# A helical minibinder on the histidine-rich face of a DinB family protein

The surface covered by this binder belongs to a DinB family protein from Weeksellaceae. It consists of a group of histidines on neighbouring helices, with a hydrophobic patch to one side, several arginines to another and loops around the rim.

Target sequence: MSIQKTIAHSFDEMKSILLQFDDLSFQKELEIISGASVGQHFRHIIEFYSCFLQAQKNNCICYDDRERNRALENSVVESLNTLNQLKSEIEHLDLEKTIRLKQNYYGEDFTINTTNYRELMYCFDHSVHHFALIKIAIETHFPTIKIPQNFGIASSTIAFQNQEK

Starting binder, 65 residues: NEYDEDDDEPEAKRYFRDKRLAKKQWLVMEGQSYDELAAKGDEEITIRFDLMLQDLIDDWSFIKN

All structures and effects on binding described here were computed by a prediction model, and none was measured at the bench.

At the start, binder helix 1 laid L21, Q25, V28 and M29 across the region around target H129, L133 and I136. On helix 3, W60 met target S34 and L133, while I63 sat against target Q40, H41 and H44. Each mutant was made from, and compared with, the best design up to that point, called the working design.

## The ends of helices 1 and 3

With G31→Y, the modelled interface deteriorated sharply. The glycine, in the loop just after helix 1, had only grazed target I153, T157 and Q161, and the mutant could not be placed reliably on the target. The turn may need glycine's backbone freedom or lack room for a ring. The change was dropped.

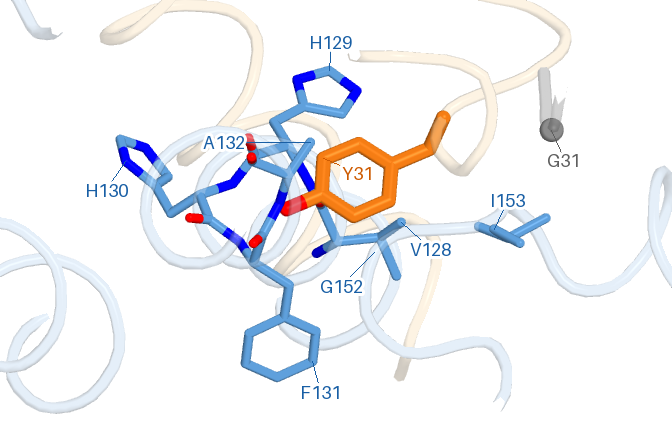
G31→Y laid onto the earlier pose, with the old side chain gray, the new one orange and target residues, including V128, H129 and I153, blue. Throughout, dashed lines are the polar contacts of just the one model drawn; the discussion ignores those that don't recur across predictions.

E30→F, at the end of helix 1, was predicted to strengthen binding greatly. Glutamate had merely brushed target T157 and Q161, whereas phenylalanine rested on target A154. Binder M29 also gained contact with target A132, though binder W60 lost target L133. A ring probably covers the small nonpolar surface of an alanine better than a carboxylate, which prefers water. This became the working design.

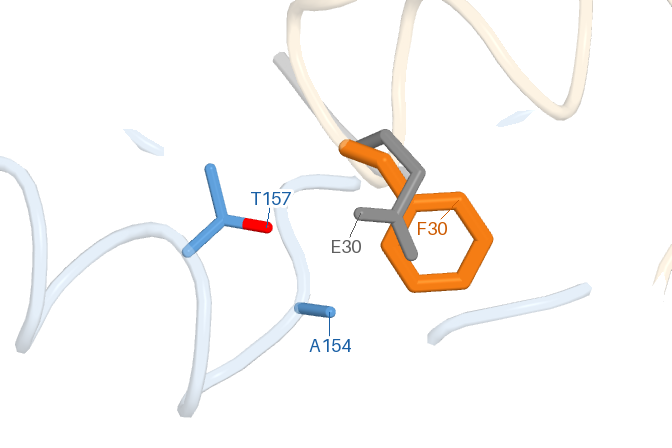
E30→F beside target A154 and T157.

F62→E + K64→L, near the end of helix 3, improved the modelled interface. F62 had leaned on target H44 and R66; the glutamate formed salt bridges with target R66 and R68, and its backbone hydrogen-bonded to target R43. Position 64 exchanged a backbone hydrogen bond to target R70 for packing against target A36, while binder D59 lost its hydrogen bond to target H130. Charge pairing is an attractive explanation, but neither change was tested alone. Both were carried forward.

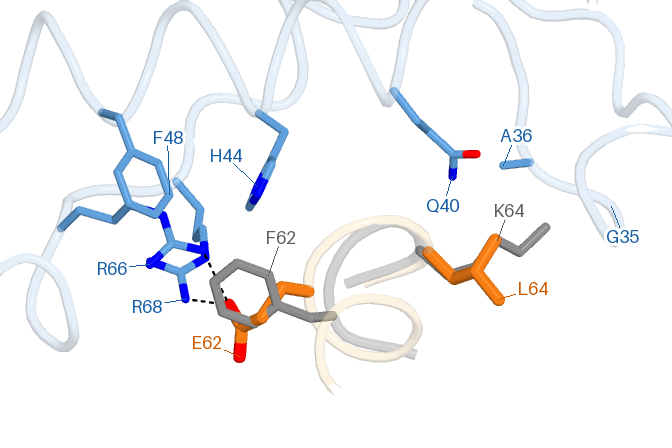
F62→E + K64→L among target A36, H44, R66 and R68.

M52→A + I63→H, both in helix 3, was predicted to weaken binding severely and was discarded. M52 had lain against target H129, and I63 against target H41, H44 and H130, with a backbone hydrogen bond to target R43. No dependable arrangement emerged for the mutant. Shortening one hydrophobic side chain and making the other polar could each have spoiled the fit over the histidines.

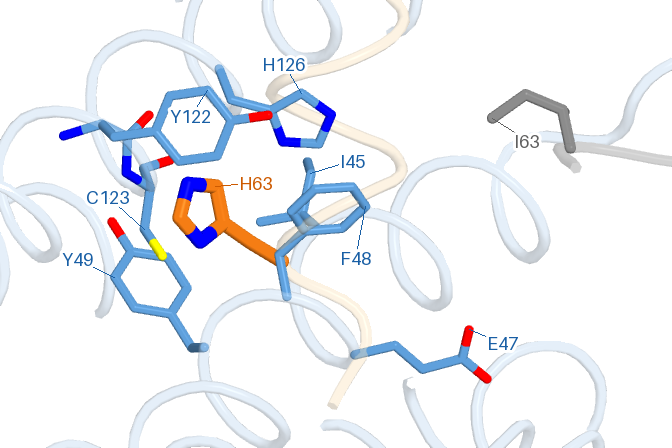
I63→H overlaid on the earlier pose, near target F48, Y122 and H126.

## The rim around S34, A154 and I136

D18→Y left the modelled interface about as good as before. Aspartate and tyrosine alike only skimmed target S34 from this spot on helix 1, which suggests a largely exposed position. Binder W60 picked up contacts with target A36 and H41 without evident benefit, and the aspartate stayed.

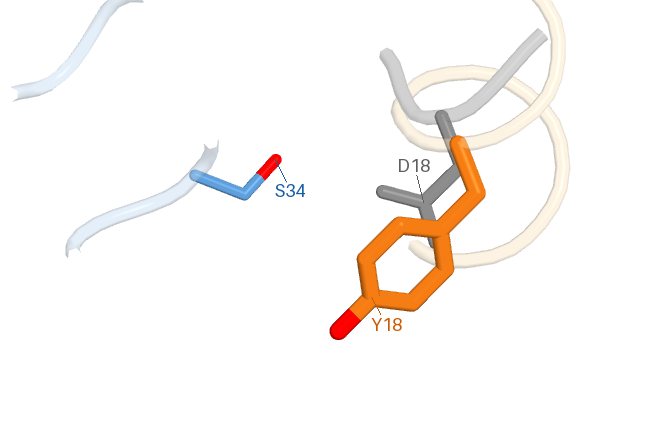
D18→Y next to target S34.

Predicted binding was essentially unchanged by F30→Y. Tyrosine covered target A154 as phenylalanine had, so the shared ring seemed to do the work, with the hydroxyl tolerated. The working design kept F30.

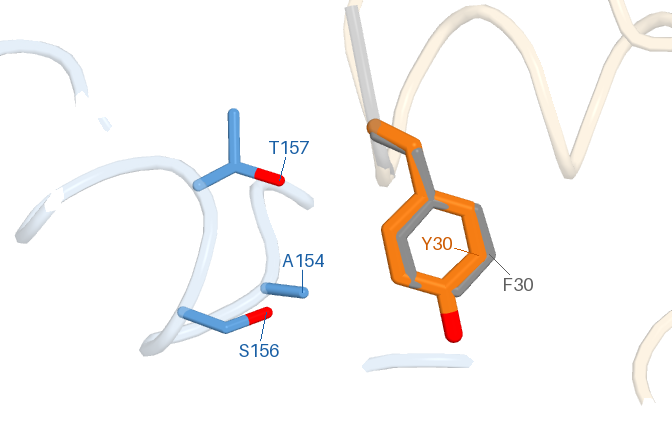
F30→Y with target A154, S156 and T157.

Under K24→Q + D59→H, the modelled interface deteriorated. On helix 1, glutamine preserved the lysine's contact with target I136. On helix 3, D59 had been in marginal contact with target H44 and H130, whereas histidine found no lasting partner, and binder E62 lost its salt bridge to target R68. The losses hint at helix 3, although the two changes cannot be separated. Neither was kept.

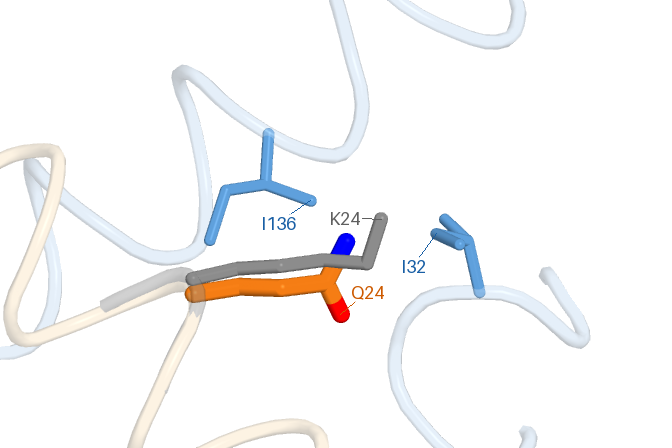
K24→Q near target I32 and I136.

## The helix carrying H129

M29→H was predicted to weaken binding markedly. Methionine had fitted against target H129 and A132. Histidine retained the backbone hydrogen bonds to target A154 and T157, touched target V128 and H129, and added hydrogen bonds to H129 and the backbone of target G152. However, the A132 contact disappeared, as did that between binder M52 and target H129. The new polar bonds apparently could not repay the loss of flexible, nonpolar packing, and M29 remained.

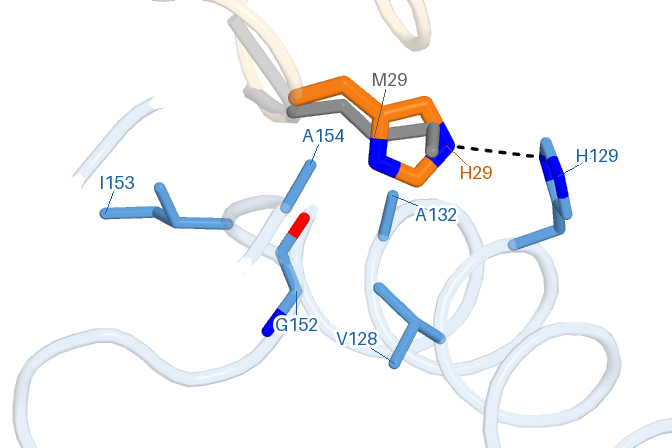
M29→H among target V128, H129, A132 and G152.

After M52→T, the modelled interface deteriorated badly, so the methionine was retained. Threonine made no stable contact where M52 had reached target H129. Binder D59 gained a hydrogen bond to that histidine, binder W60 swapped target I33 for L133, and binder K24 lost target I136. Threonine was probably too short to span the gap, and its branched side chain is also less comfortable in a helix.

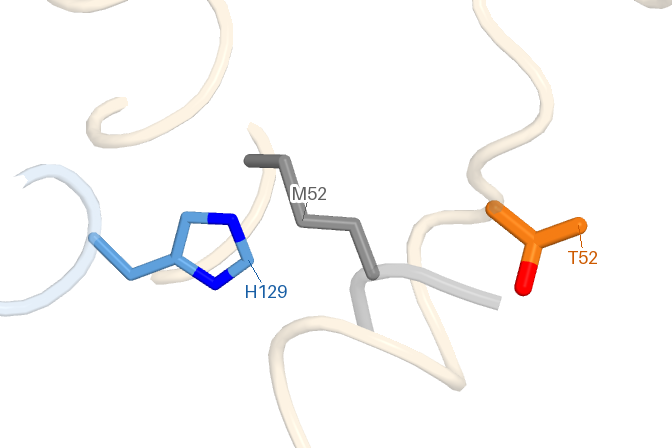
M52→T opposite target H129.

For V28→F, the prediction was much weaker binding. Valine had nestled among target A132, I136 and G152. Phenylalanine kept I136 but otherwise lay against target K135 and E139, as though the ring were too big for the recess and had turned toward charged neighbours. The change was rejected.

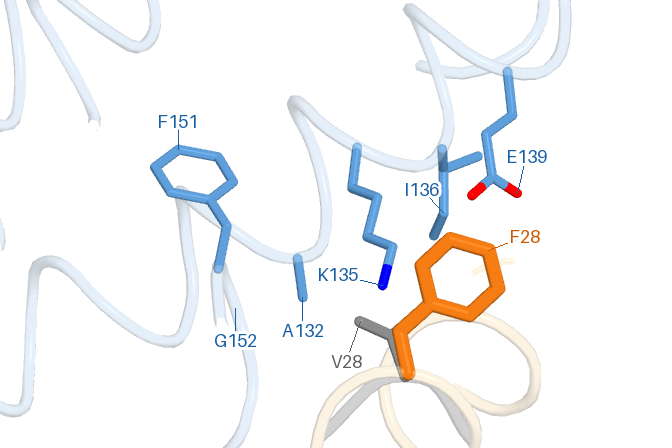
V28→F with target A132, K135, I136, E139 and G152.

## The loop from I32 to A36

The modelled interface improved with W60→L. Tryptophan had contacted target I33 and S34, and leucine kept only S34. Nearby, however, binder D59 now packed against target H130 and hydrogen-bonded to it, and binder E62 settled against target R66, although binder I63 lost H130. The smaller side chain may have let helix 3 seat its polar groups better. L60 joined the working design.

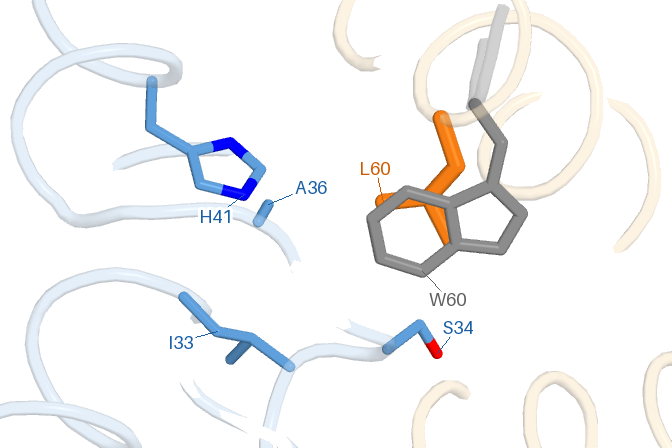
W60→L beside target I33, S34, A36 and H41.

G31→S + L64→V was predicted to weaken binding drastically and went no further. G31 had been just within reach of target T157, and L64 had covered target A36; the mutant's position on the target was uncertain. A need for glycine in the turn would agree with G31→Y, but valine's shorter reach and poorer helix preference could also be responsible.

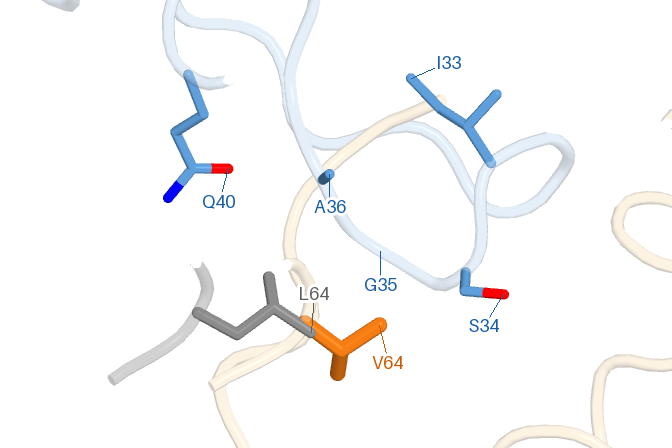
L64→V superimposed on the earlier pose, near target S34, G35, A36 and Q40.

## Along the contact face of helix 1

Q25→H made the modelled interface deteriorate steeply. Glutamine had hydrogen-bonded to the backbone of target H129 while lying against target L133. Histidine touched both and still hydrogen-bonded to H129, but no longer to its backbone. Meanwhile binder V28, M29 and M52 lost their contacts with target G152, A132 and H129, respectively. The rigid ring seems to have unsettled its neighbours, and Q25 was kept.

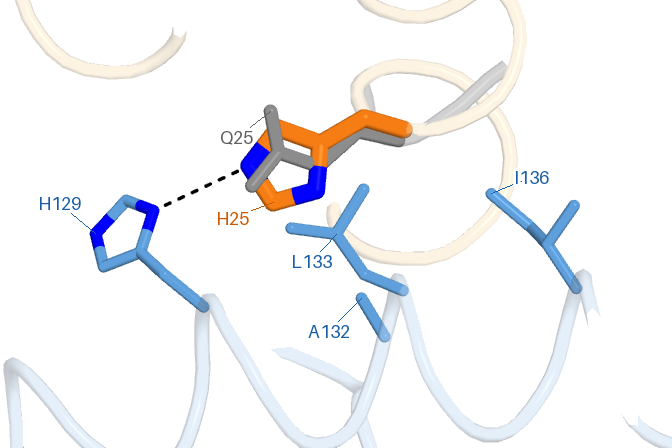
Q25→H against target H129, A132, L133 and I136.

Binding was predicted to weaken greatly with K24→L, which was set aside. Lysine had rested on target I136, presumably through its hydrocarbon stem, but the mutant had no trustworthy placement. Leucine looks like a reasonable partner for isoleucine, so the contacts do not explain this result.

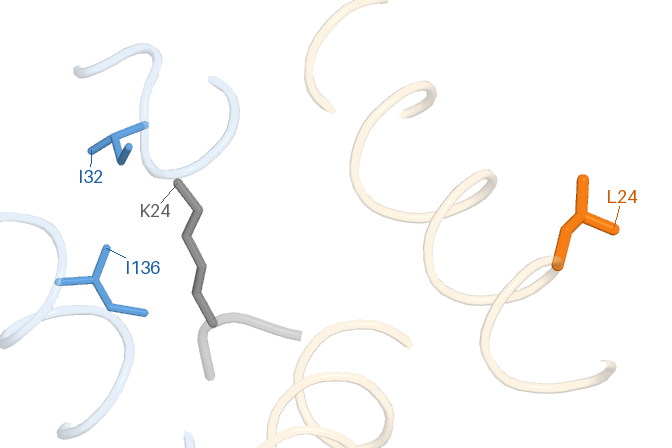
K24→L laid onto the earlier pose beside target I32 and I136.

F30→N caused a large deterioration of the modelled interface and was not adopted. The ring had covered target A154, and with asparagine the binder's position became unclear. Taken with the glutamate and tyrosine versions, this suggests that the site prefers a broad aromatic surface to a smaller polar group.

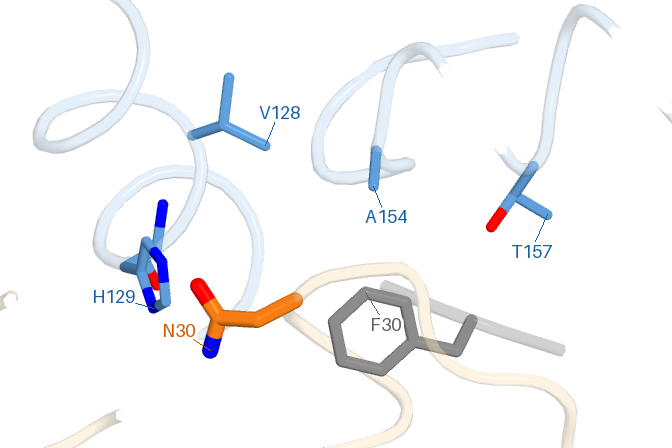
F30→N overlaid on the earlier pose, with target V128, H129, A154 and T157.

V28→I + M29→R was predicted to weaken binding heavily. The original pair had shared target A132, with V28 also reaching target I136 and G152, and M29 reaching target H129. The mutant gave no reliable contacts to compare. Isoleucine may have crowded the recess, or arginine may have brought charge into a place suited to methionine. Both were dropped.

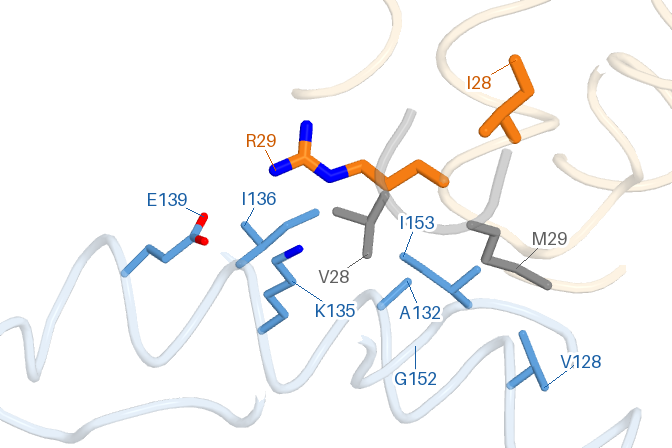
V28→I + M29→R among target V128, A132, I136 and G152.

## Around L133 and the neighbouring histidines

With L21→M + G31→L, the modelled interface deteriorated severely, leaving the working design as it was. On helix 1, L21 had bridged target I33 and L133, while G31 lay at the edge of target T157. The mutant could not be positioned with confidence. The other replacements of G31 had fared similarly, so this says little about methionine at 21.

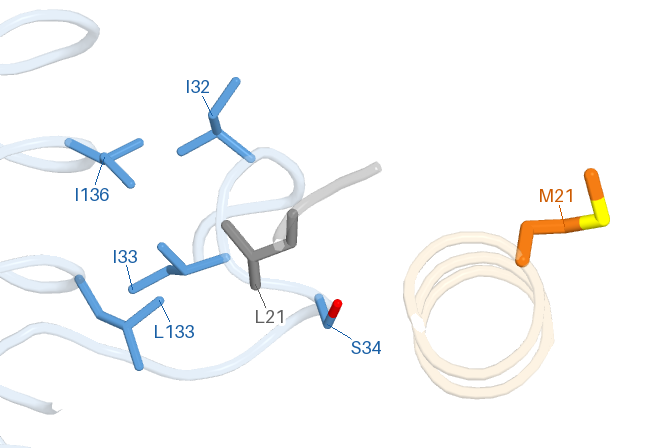
L21→M superimposed on the earlier pose, near target I33, L133 and I136.

Far weaker binding was predicted for Q25→M + D59→M, and neither was retained. Methionine at 25 touched target H129 and L133 but lacked glutamine's hydrogen bond to the target backbone. D59 had hydrogen-bonded to target H44, H126 and H130, and its replacement offered only packing against target H130 and L133. Binder E62 gained a hydrogen bond to target H44 but lost its packing with R66 and salt bridge to R68, and binder M52 left target H129. Nonpolar contact appeared a poor substitute for directed hydrogen bonds, though each position's share is unknown.

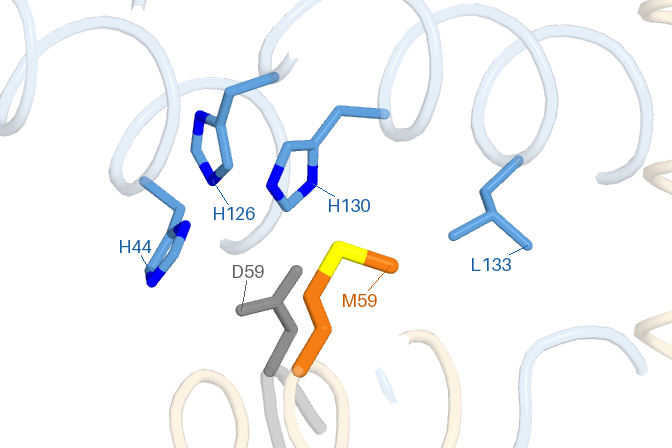
D59→M facing target H44, H126, H130 and L133.

L21→V + F30→H made the modelled interface deteriorate greatly and was discarded. L21 had spanned target I33 and L133, and F30 had covered target A154, but the mutant had no well-defined seat. Valine may fall short of leucine's partners, and histidine is smaller and more polar than phenylalanine; either could account for the loss.

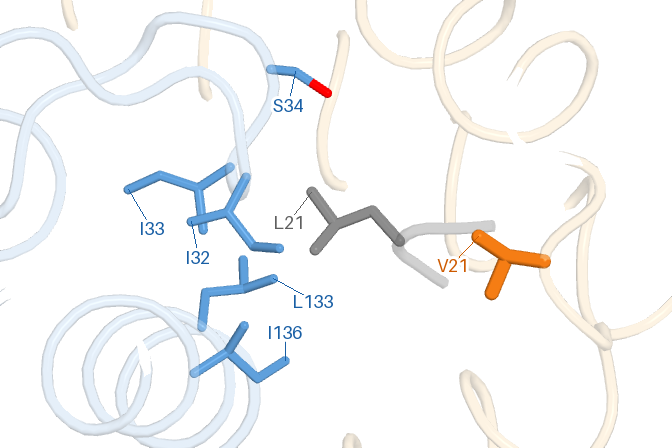
L21→V laid onto the earlier pose, with target I33, S34 and L133.

## The interface as a whole

The best design carried E30→F + W60→L + F62→E + K64→L. Its interface was modelled with confidence, and it was predicted to bind far better than the starting design.

Final sequence: NEYDEDDDEPEAKRYFRDKRLAKKQWLVMFGQSYDELAAKGDEEITIRFDLMLQDLIDDLSEILN

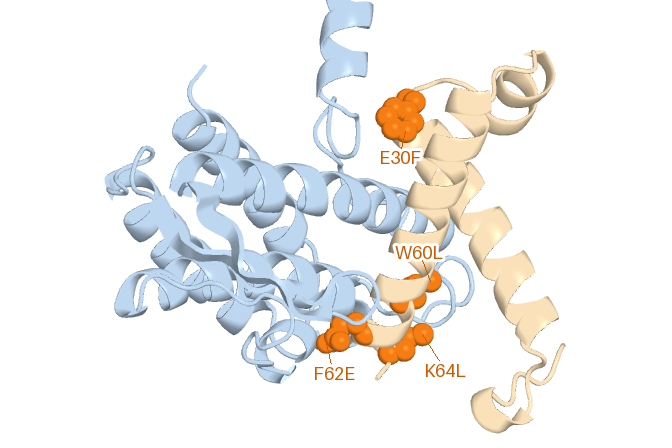
The final complex, with the target pale blue, the binder pale orange and the side chains that differ from the start as orange spheres.

On helix 1, the predictions favored closely fitted side chains: a small hydrophobic V28 among target A132, I136 and G152, a flexible M29 against target H129, and phenylalanine or tyrosine at 30 over target A154. They also favored Q25 for its hydrogen bond to the target backbone, lysine over leucine at 24, and glycine in the turn at 31. Position 18 accepted aspartate or tyrosine.

On helix 3, they favored the long M52 reaching target H129 and leucine over tryptophan at 60. Paired changes supported D59 among the target histidines, and E62 beside target R66 and R68 together with L64 on target A36. Binder L21 and I63 supplied further hydrophobic packing, though neither was varied alone.

The things to avoid, by these predictions, were bulk at 28 or 31, histidine at 25 or 29, a short side chain at 52, and asparagine or glutamate at 30. Extra contacts at a changed residue tended not to help when its neighbours lost theirs.